Engineer: The target is a nucleotidyltransferase domain-containing protein from Spirochaetales.

Target sequence: MNGSAYVDTEREQAYEALLRERVLSLCAGLPCTIYLFGSRARKQARRSSDFDIGIEGLDAQTFRRLKIALQDWLEESPIPHTIDVIDFSHADPVFVIHVKKDAIIWKKS

Starting minibinder sequence: GRKEVRRLLERFEENGEVDYEEIRRMFKRRPEFSFLLVRKILKKLSPSQILRFFERLREEVGWSLENLLDVVYDNEELEEVYYEFVEELAQ

The two are predicted to dock like this:
Amino acid sequence: MNGSAYVDTEREQAYEALLRERVLSLCAGLPCTIYLFGSRARKQARRSSDFDIGIEGLDAQTFRRLKIALQDWLEESPIPHTIDVIDFSHADPVFVIHVKKDAIIWKKS
Amino acid sequence: GRKEVRRLLERFEENGEVDYEEIRRMFKRRPEFSFLLVRKILKKLSPSQILRFFERLREEVGWSLENLLDVVYDNEELEEVYYEFVEELAQ
Repeated sequence: MNGSAYVDTEREQAYEALLRERVLSLCAGLPCTIYLFGSRARKQARRSSDFDIGIEGLDAQTFRRLKIALQDWLEESPIPHTIDVIDFSHADPVFVIHVKKDAIIWKKS
Repeated sequence: GRKEVRRLLERFEENGEVDYEEIRRMFKRRPEFSFLLVRKILKKLSPSQILRFFERLREEVGWSLENLLDVVYDNEELEEVYYEFVEELAQ
């Protein structure tokens, strides 16, 4: 722990697994691709780092409904972090291309 | 946990007061939830309010400069205020 900037405890791994399971459940049967990106995908997270989730392939209304559902679920979860959910279909394409370089794919369309 | 964070944040939003004793208890018990609460409060404050909030977090909660950096990390506007605060301490 002390020789690394990255936080990768069993507890943090459990939070990630719980989040992934919920996102996959909410998106089940939808034609979308789901990415984990940012510091957690790069193994460079700090103690208070957000989870950064990208979703591609949904229309804006469907994305917004899923984002709200995920945020509501988070408020009842044991996860002590915020999540940042980005609509990759409607975000700046230069940004999306950049963050995909290190992203981990959780679900393919 | 998150319920306690939500309750404390609602109180802050309602009357503008920060319950530093509760933040201290959270920090001792599960620091991550204290970081979550503080990050949410920071997003609602002006730069001058943030500087005073940093002072109180150090004095009332016992936060180090590293703890302050952790809650502002990856937010350019908050990091600017953090470095201003550090500069003031250096005298």

Analyst: All structures and binding effects here are computed, not measured, and may be mistaken.

Engineer: I only have budget for mutants predicted to improve binding. Does F35Y qualify? The binder's F35, in helix 3, rests against target R47 and S48.

Analyst: It doesn't; predicted binding is about flat, so the parent sequence stays. Tyrosine keeps the R47 contact but leaves S48. Elsewhere, binder Y73 gains a hydrogen bond to the target's Q44 backbone, while binder R6 loses one to the E75 backbone. The ring seems to matter more than the added hydroxyl.

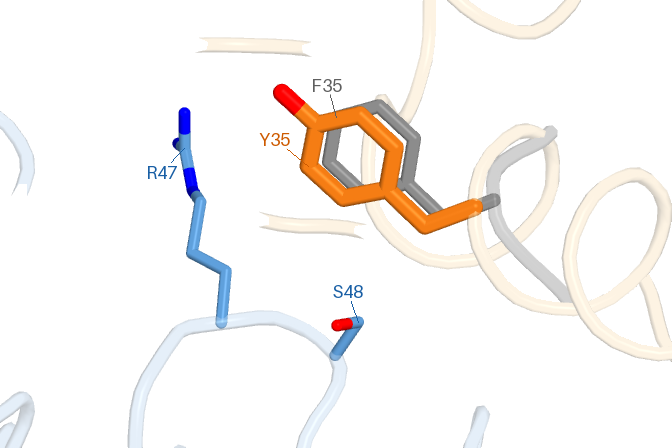
F35Y beside target R47 and S48, with the old side chain gray, the new one orange and target residues blue. Here and below, any dashes link polar atoms that lie close in one sampled model; the text counts only contacts that most of the models share.

Engineer: Binder L69, in helix 5, only grazes target R46. Is the modelled interaction likely to be reinforced by L69Y?

Analyst: Yes, likely reinforced, and this mutant becomes the parent sequence. Tyrosine lies against R46, and an aromatic face is a good partner for arginine, which probably explains the gain. Binder Y73 again bonds to the target's Q44 backbone, while binder R6 gives up its hydrogen bond to the E75 backbone and its salt bridge to E76.

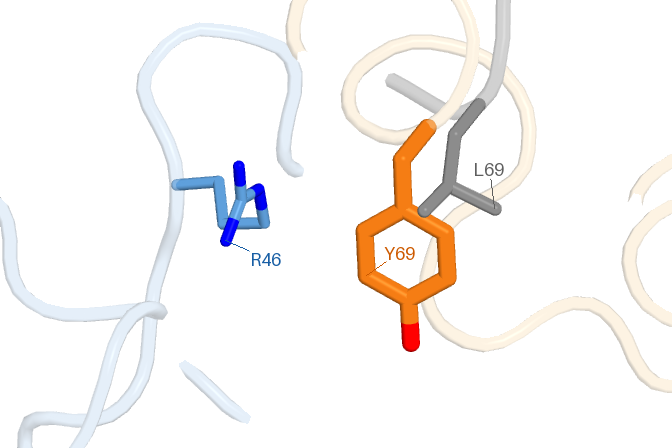
L69Y with target R46.

Engineer: Binder F33, in helix 3, sits against target P80. Sort F33P by its prediction: stronger binder, weaker binder or no change.

Analyst: Much weaker binder. The mutant has no reliable bound arrangement, so I can't describe new contacts. Losing the ring probably removes an important hydrophobic contact with P80, and proline may also disturb the helix.

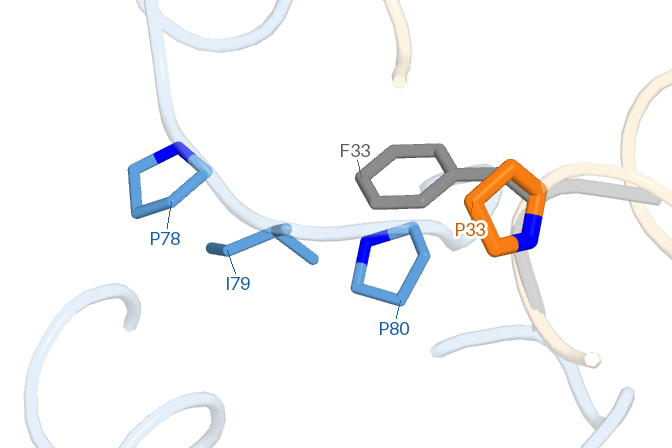
F33P overlaid on the parent's pose, with target P78, I79 and P80.

Engineer: Binder E32, also in helix 3, touches target P80 and forms a salt bridge with R47, but lies near the like-charged E12. Does E32Q bring stronger predicted binding than the parent sequence?

Analyst: No, predicted binding weakens sharply, and the binder's placement becomes uncertain. Glutamine is about the same size but neutral. That suggests the negative charge is worth more near the target's arginines than it costs near E12.

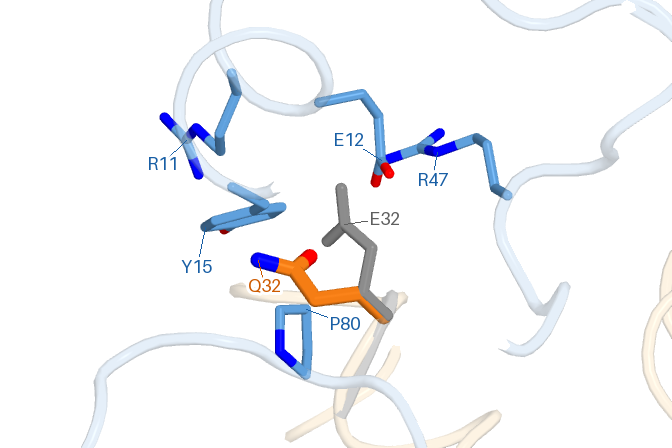
E32Q overlaid on the parent's pose, with target R11, E12, Y15, R47 and P80.

Engineer: Take that same glutamate, with its contacts to target R47 and P80. Tighter or looser predicted binding after E32D?

Analyst: Tighter, so E32D joins L69Y in the parent sequence. Aspartate still touches P80 and is still near E12. The R47 salt bridge goes, as does binder R30's packing against target R11, so the contacts don't explain the gain. Together with the glutamine result, it suggests that this position wants a negative charge, preferably on a short side chain.

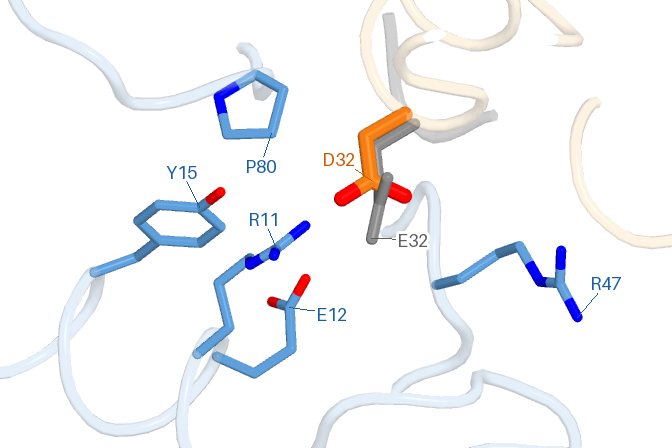
E32D with target R11, E12, Y15, R47 and P80.

Engineer: Back to binder F33 and its contact with target P80. Is F33V worth my budget?

Analyst: It isn't; predicted binding drops steeply, again with no dependable docking. Valine is hydrophobic and keeps the backbone NH that proline lacks, yet it fares badly too. The simplest inference is that neither replacement is large enough to stand in for the ring.

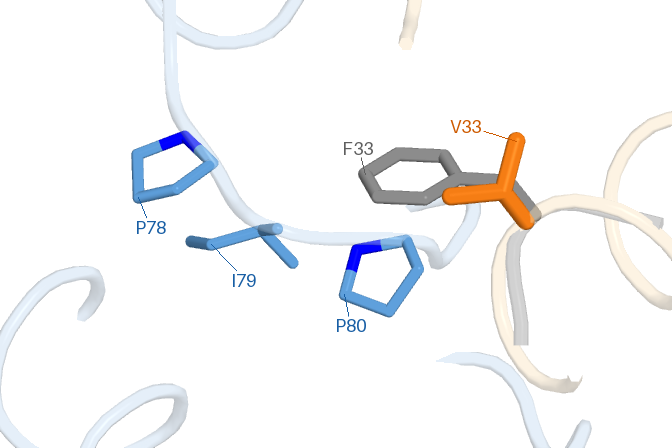
F33V overlaid on the parent's pose, with target P78, I79 and P80.

Engineer: Binder E66, in helix 5, just brushes target M1. Is E66N expected to reinforce the interaction?

Analyst: No, it is expected to undermine it, even though asparagine makes a hydrogen bond to target R46. The lost charge may be the reason, since an acid can attract nearby arginines without touching them.

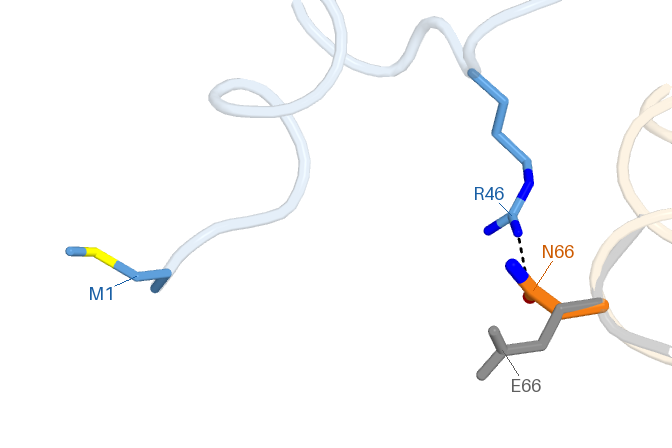
E66N with target M1 and R46.

Engineer: Binder D70, in helix 5, forms salt bridges with target R46 and R47, and its backbone hydrogen-bonds to S48. Which bin does the prediction give D70E: stronger, weaker or unchanged?

Analyst: Weaker. Glutamate keeps the R46 bridge and the backbone bond, and adds packing and hydrogen bonds along target R47 and S48. However, it loses the R47 salt bridge. The shorter aspartate probably places its charge better between the arginines, and the added contacts don't appear to compensate.

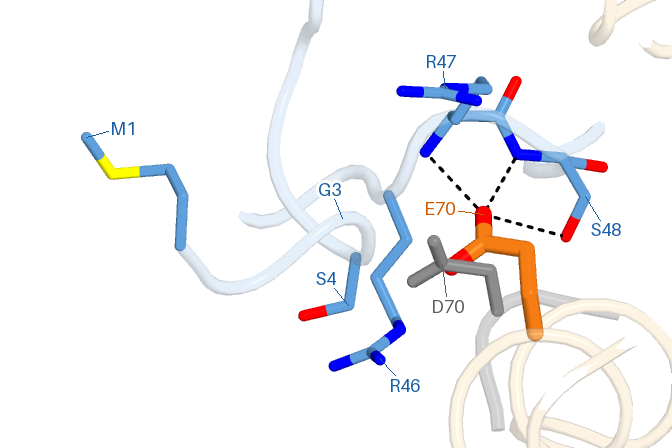
D70E with target M1, G3, S4, R46, R47 and S48.

Engineer: Next door, binder V71 has only slight contact with target S48. Does V71N give stronger modelled binding than the parent sequence?

Analyst: No, modelled binding weakens. Asparagine touches S48 just as lightly, and binder Y73 loses its hydrogen bond to the target's Q44 backbone. Valine may help hold this end of helix 5 and the following loop in position, which a polar residue could do less well.

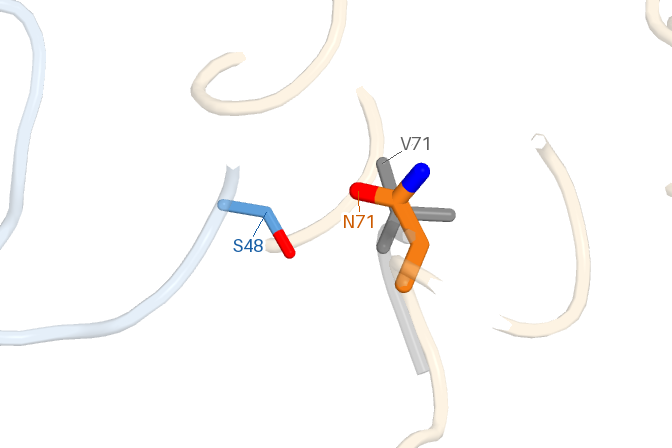
V71N with target S48.

Engineer: Tighter or looser in the prediction after E66M? The binder's glutamate there skims target M1.

Analyst: Looser. Methionine makes only glancing contact with target S4 and R46. Like asparagine, it gives up the negative charge, and it seems to find too little hydrophobic surface to make up for that.

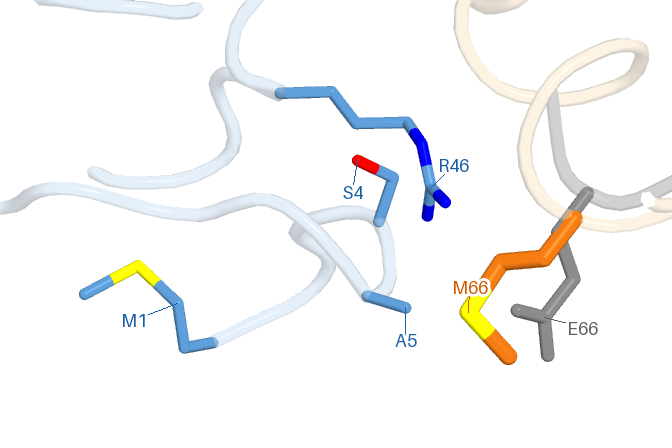
E66M with target M1, S4, A5 and R46.

Engineer: E66I puts a branched side chain at the same spot, at the edge of target M1. Does it make my budget?

Analyst: It doesn't; predicted binding goes down. Isoleucine does no more than brush target G3. Neither a flexible nor a branched hydrophobic side chain appears to find a pocket here, so E66 stays.

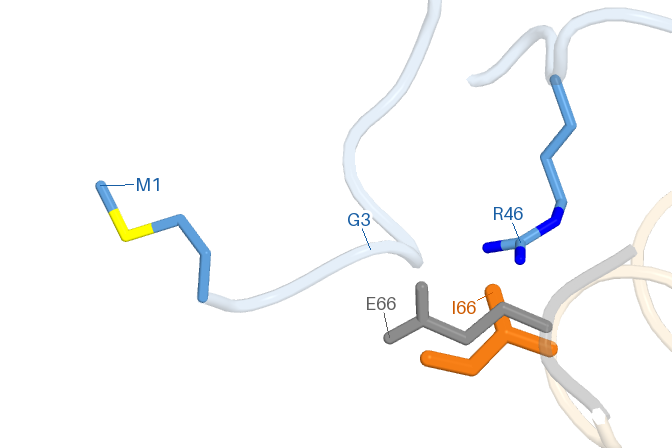
E66I with target M1, G3 and R46.

Engineer: Binder R2, in helix 1, hydrogen-bonds to the backbone of target L74, I79 and H81. It also lies against L74 and E75 and forms a salt bridge with E75. Is R2N likely to reinforce the modelled interaction?

Analyst: No, it likely undermines it severely. Asparagine still touches E75 and bonds to the backbone of S77 and I79, but the salt bridge and the links to L74 and H81 are gone. Arginine's reach and charge probably suit this spot, where a target helix ends and backbone carbonyls are available as partners.

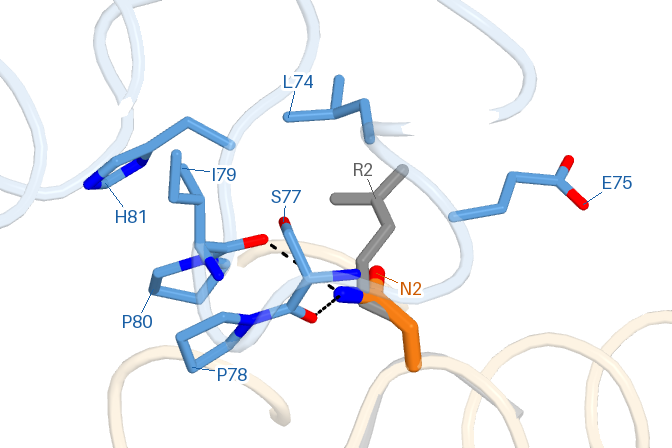
R2N with target L74, E75, S77, P78, I79, P80 and H81.

Engineer: Binder R39, in helix 3, leans against target S48, hydrogen-bonds to its backbone and forms a salt bridge with D50. Sort R39K: predicted stronger, weaker or no change?

Analyst: Stronger, and the parent sequence now carries L69Y+E32D+R39K. Lysine keeps the hydrogen bond and the salt bridge, though not the packing against S48. Binder D32 also gains a salt bridge with target R11. The slimmer side chain may let helix 3 settle slightly differently while preserving the charge that D50 needs.

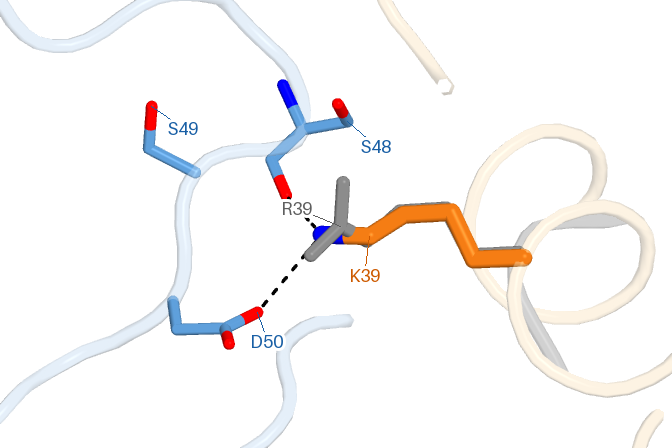
R39K with target S48, S49 and D50.

Engineer: Does F35T bring stronger predicted binding than this parent sequence? The binder's ring there covers target R47 and S48.

Analyst: No, predicted binding weakens greatly. Threonine loses R47 and hardly reaches S48. Tyrosine kept R47 and was tolerated, so a broad ring against that arginine looks important.

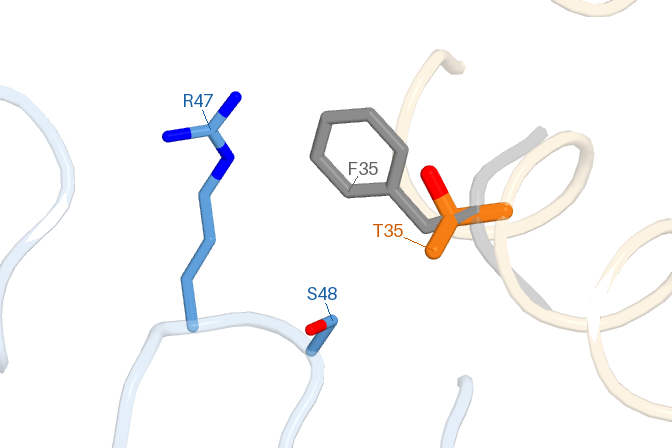
F35T with target R47 and S48.

Engineer: Binder R30, in a loop, hydrogen-bonds to target Y15 but sits near the positive charge of target R11. Tighter or looser after R30Q?

Analyst: Neither, really, in the prediction, so the parent sequence stands. Glutamine makes no lasting contact with the target. Binder D32 picks up a salt bridge with target R47 but also comes near E12, and binder F35 slips off S48. Relief from repulsion may roughly offset the lost hydrogen bond.

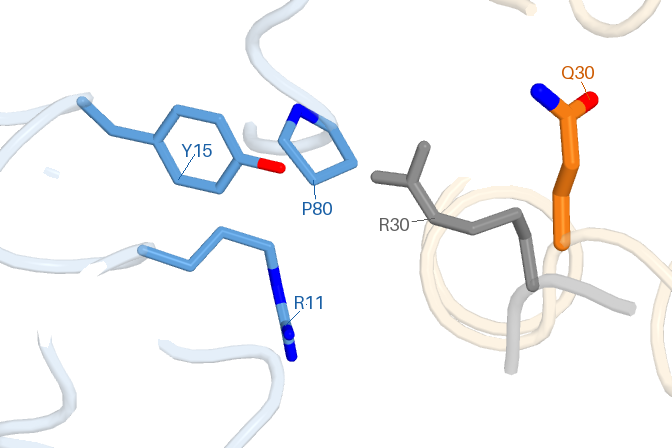
R30Q with target R11, Y15 and P80.

Engineer: Binder L36, in helix 3, nestles against target P80 and H81. Does L36V earn a place in the budget?

Analyst: It doesn't; predicted binding falls a long way. Valine keeps P80 but no longer reaches H81. New hydrogen bonds, from binder R2 to the target's P80 backbone and from binder D32 to target Y15, don't rescue it. Leucine's extra length probably fills this spot, and it also suits a helix better.

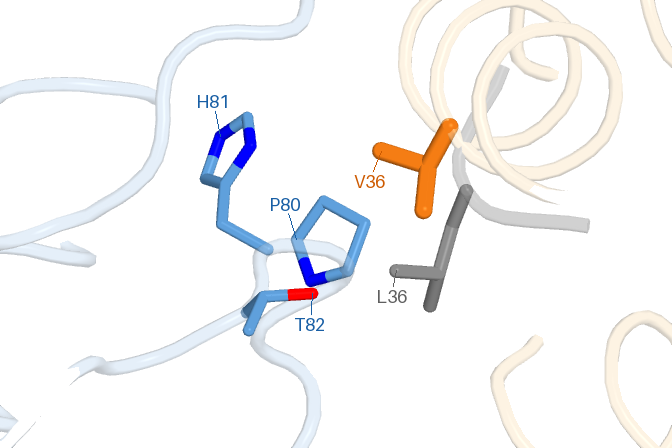
L36V with target P80, H81 and T82.

Engineer: Would F35H be expected to reinforce the interaction? It puts a different ring where binder F35 meets target R47 and S48.

Analyst: No, it is expected to undermine it, though the loss is more moderate than with threonine. Histidine touches both residues, so the contacts alone don't explain it. Its smaller, more polar ring is probably a poorer partner for arginine than that of phenylalanine or tyrosine.

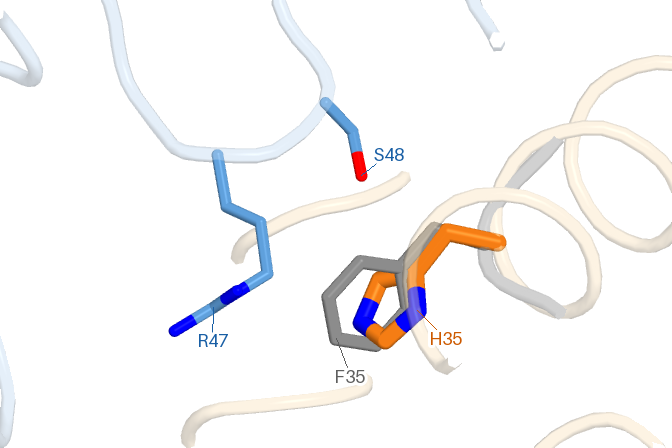
F35H with target R47 and S48.

Engineer: In the current parent sequence, binder E66 lightly touches target R46. Which predicted bin for E66L: stronger, weaker or unchanged?

Analyst: Weaker. Leucine has the same faint contact with R46. Every replacement at this position removes the charge and lowers predicted binding, which points to a longer-range attraction between the glutamate and the target's arginine-rich loop.

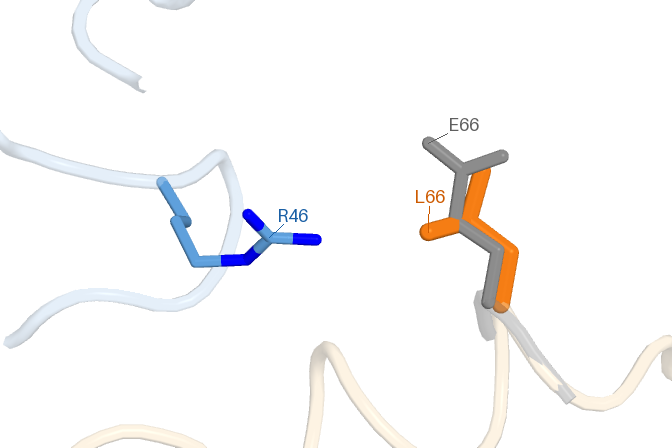
E66L with target R46.

Engineer: Does L36H give stronger computed binding than the parent sequence, where binder L36 fits against target P80 and H81?

Analyst: No, computed binding weakens drastically, and no trustworthy complex emerges. A flat, polar ring is probably a poor match for this spot. Taken with valine, it suggests that both leucine's shape and its hydrophobicity matter.

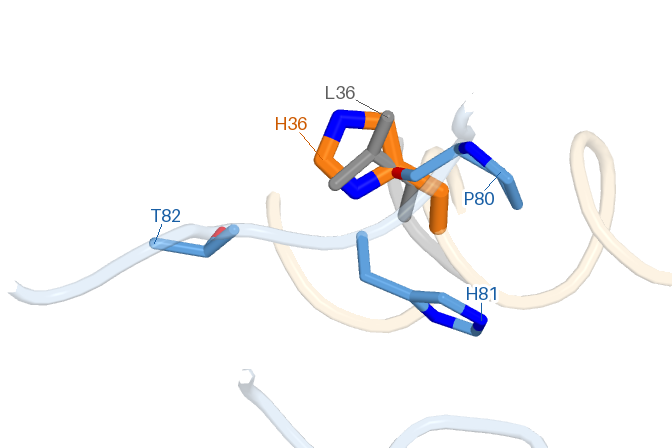
L36H with target P80, H81 and T82.

Engineer: Which design comes out best overall?

Analyst: The one with L69Y+E32D+R39K. It is predicted to bind far better than the starting design, with a confidently modelled interface.

Final sequence: GRKEVRRLLERFEENGEVDYEEIRRMFKRRPDFSFLLVKKILKKLSPSQILRFFERLREEVGWSLENLYDVVYDNEELEEVYYEFVEELAQ

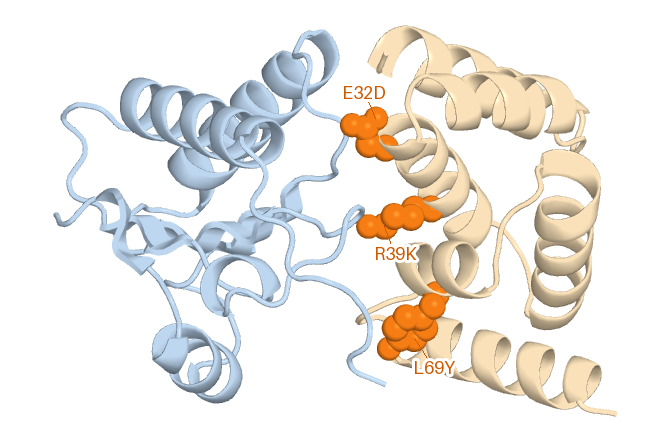
The whole final complex, with the target pale blue, the binder pale orange and the side chains that differ from the start as orange spheres.

Engineer: So what does this target want from a binder?

Analyst: The predictions favor a binder that grips two regions. Along the target's L74 to H81 stretch, they favor a long, positive R2 for E75 and the backbone, a large ring at F33 against I79 and P80, and leucine at 36 against P80 and H81. Nearby, position 32 does best as aspartate, which pairs with target R11 in the final design.

At the target's Q44 to D50 loop, they favor aromatic rings and acids facing the arginines: phenylalanine or tyrosine at 35 against R47, Y69 and Y73 against R46, D70 pairing with both, and E66 close by. Lysine at 39 complements target D50, and V71 is best left in place. Binder position 30 tolerates glutamine.

The predictions argue against shrinking binder residues 2, 33, 35 or 36, putting histidine at 35 or 36, neutralizing 32 or 66, and lengthening D70. An added hydrogen bond is no guarantee of better predicted binding if it comes at the expense of a well-placed charge or a snug hydrophobic contact.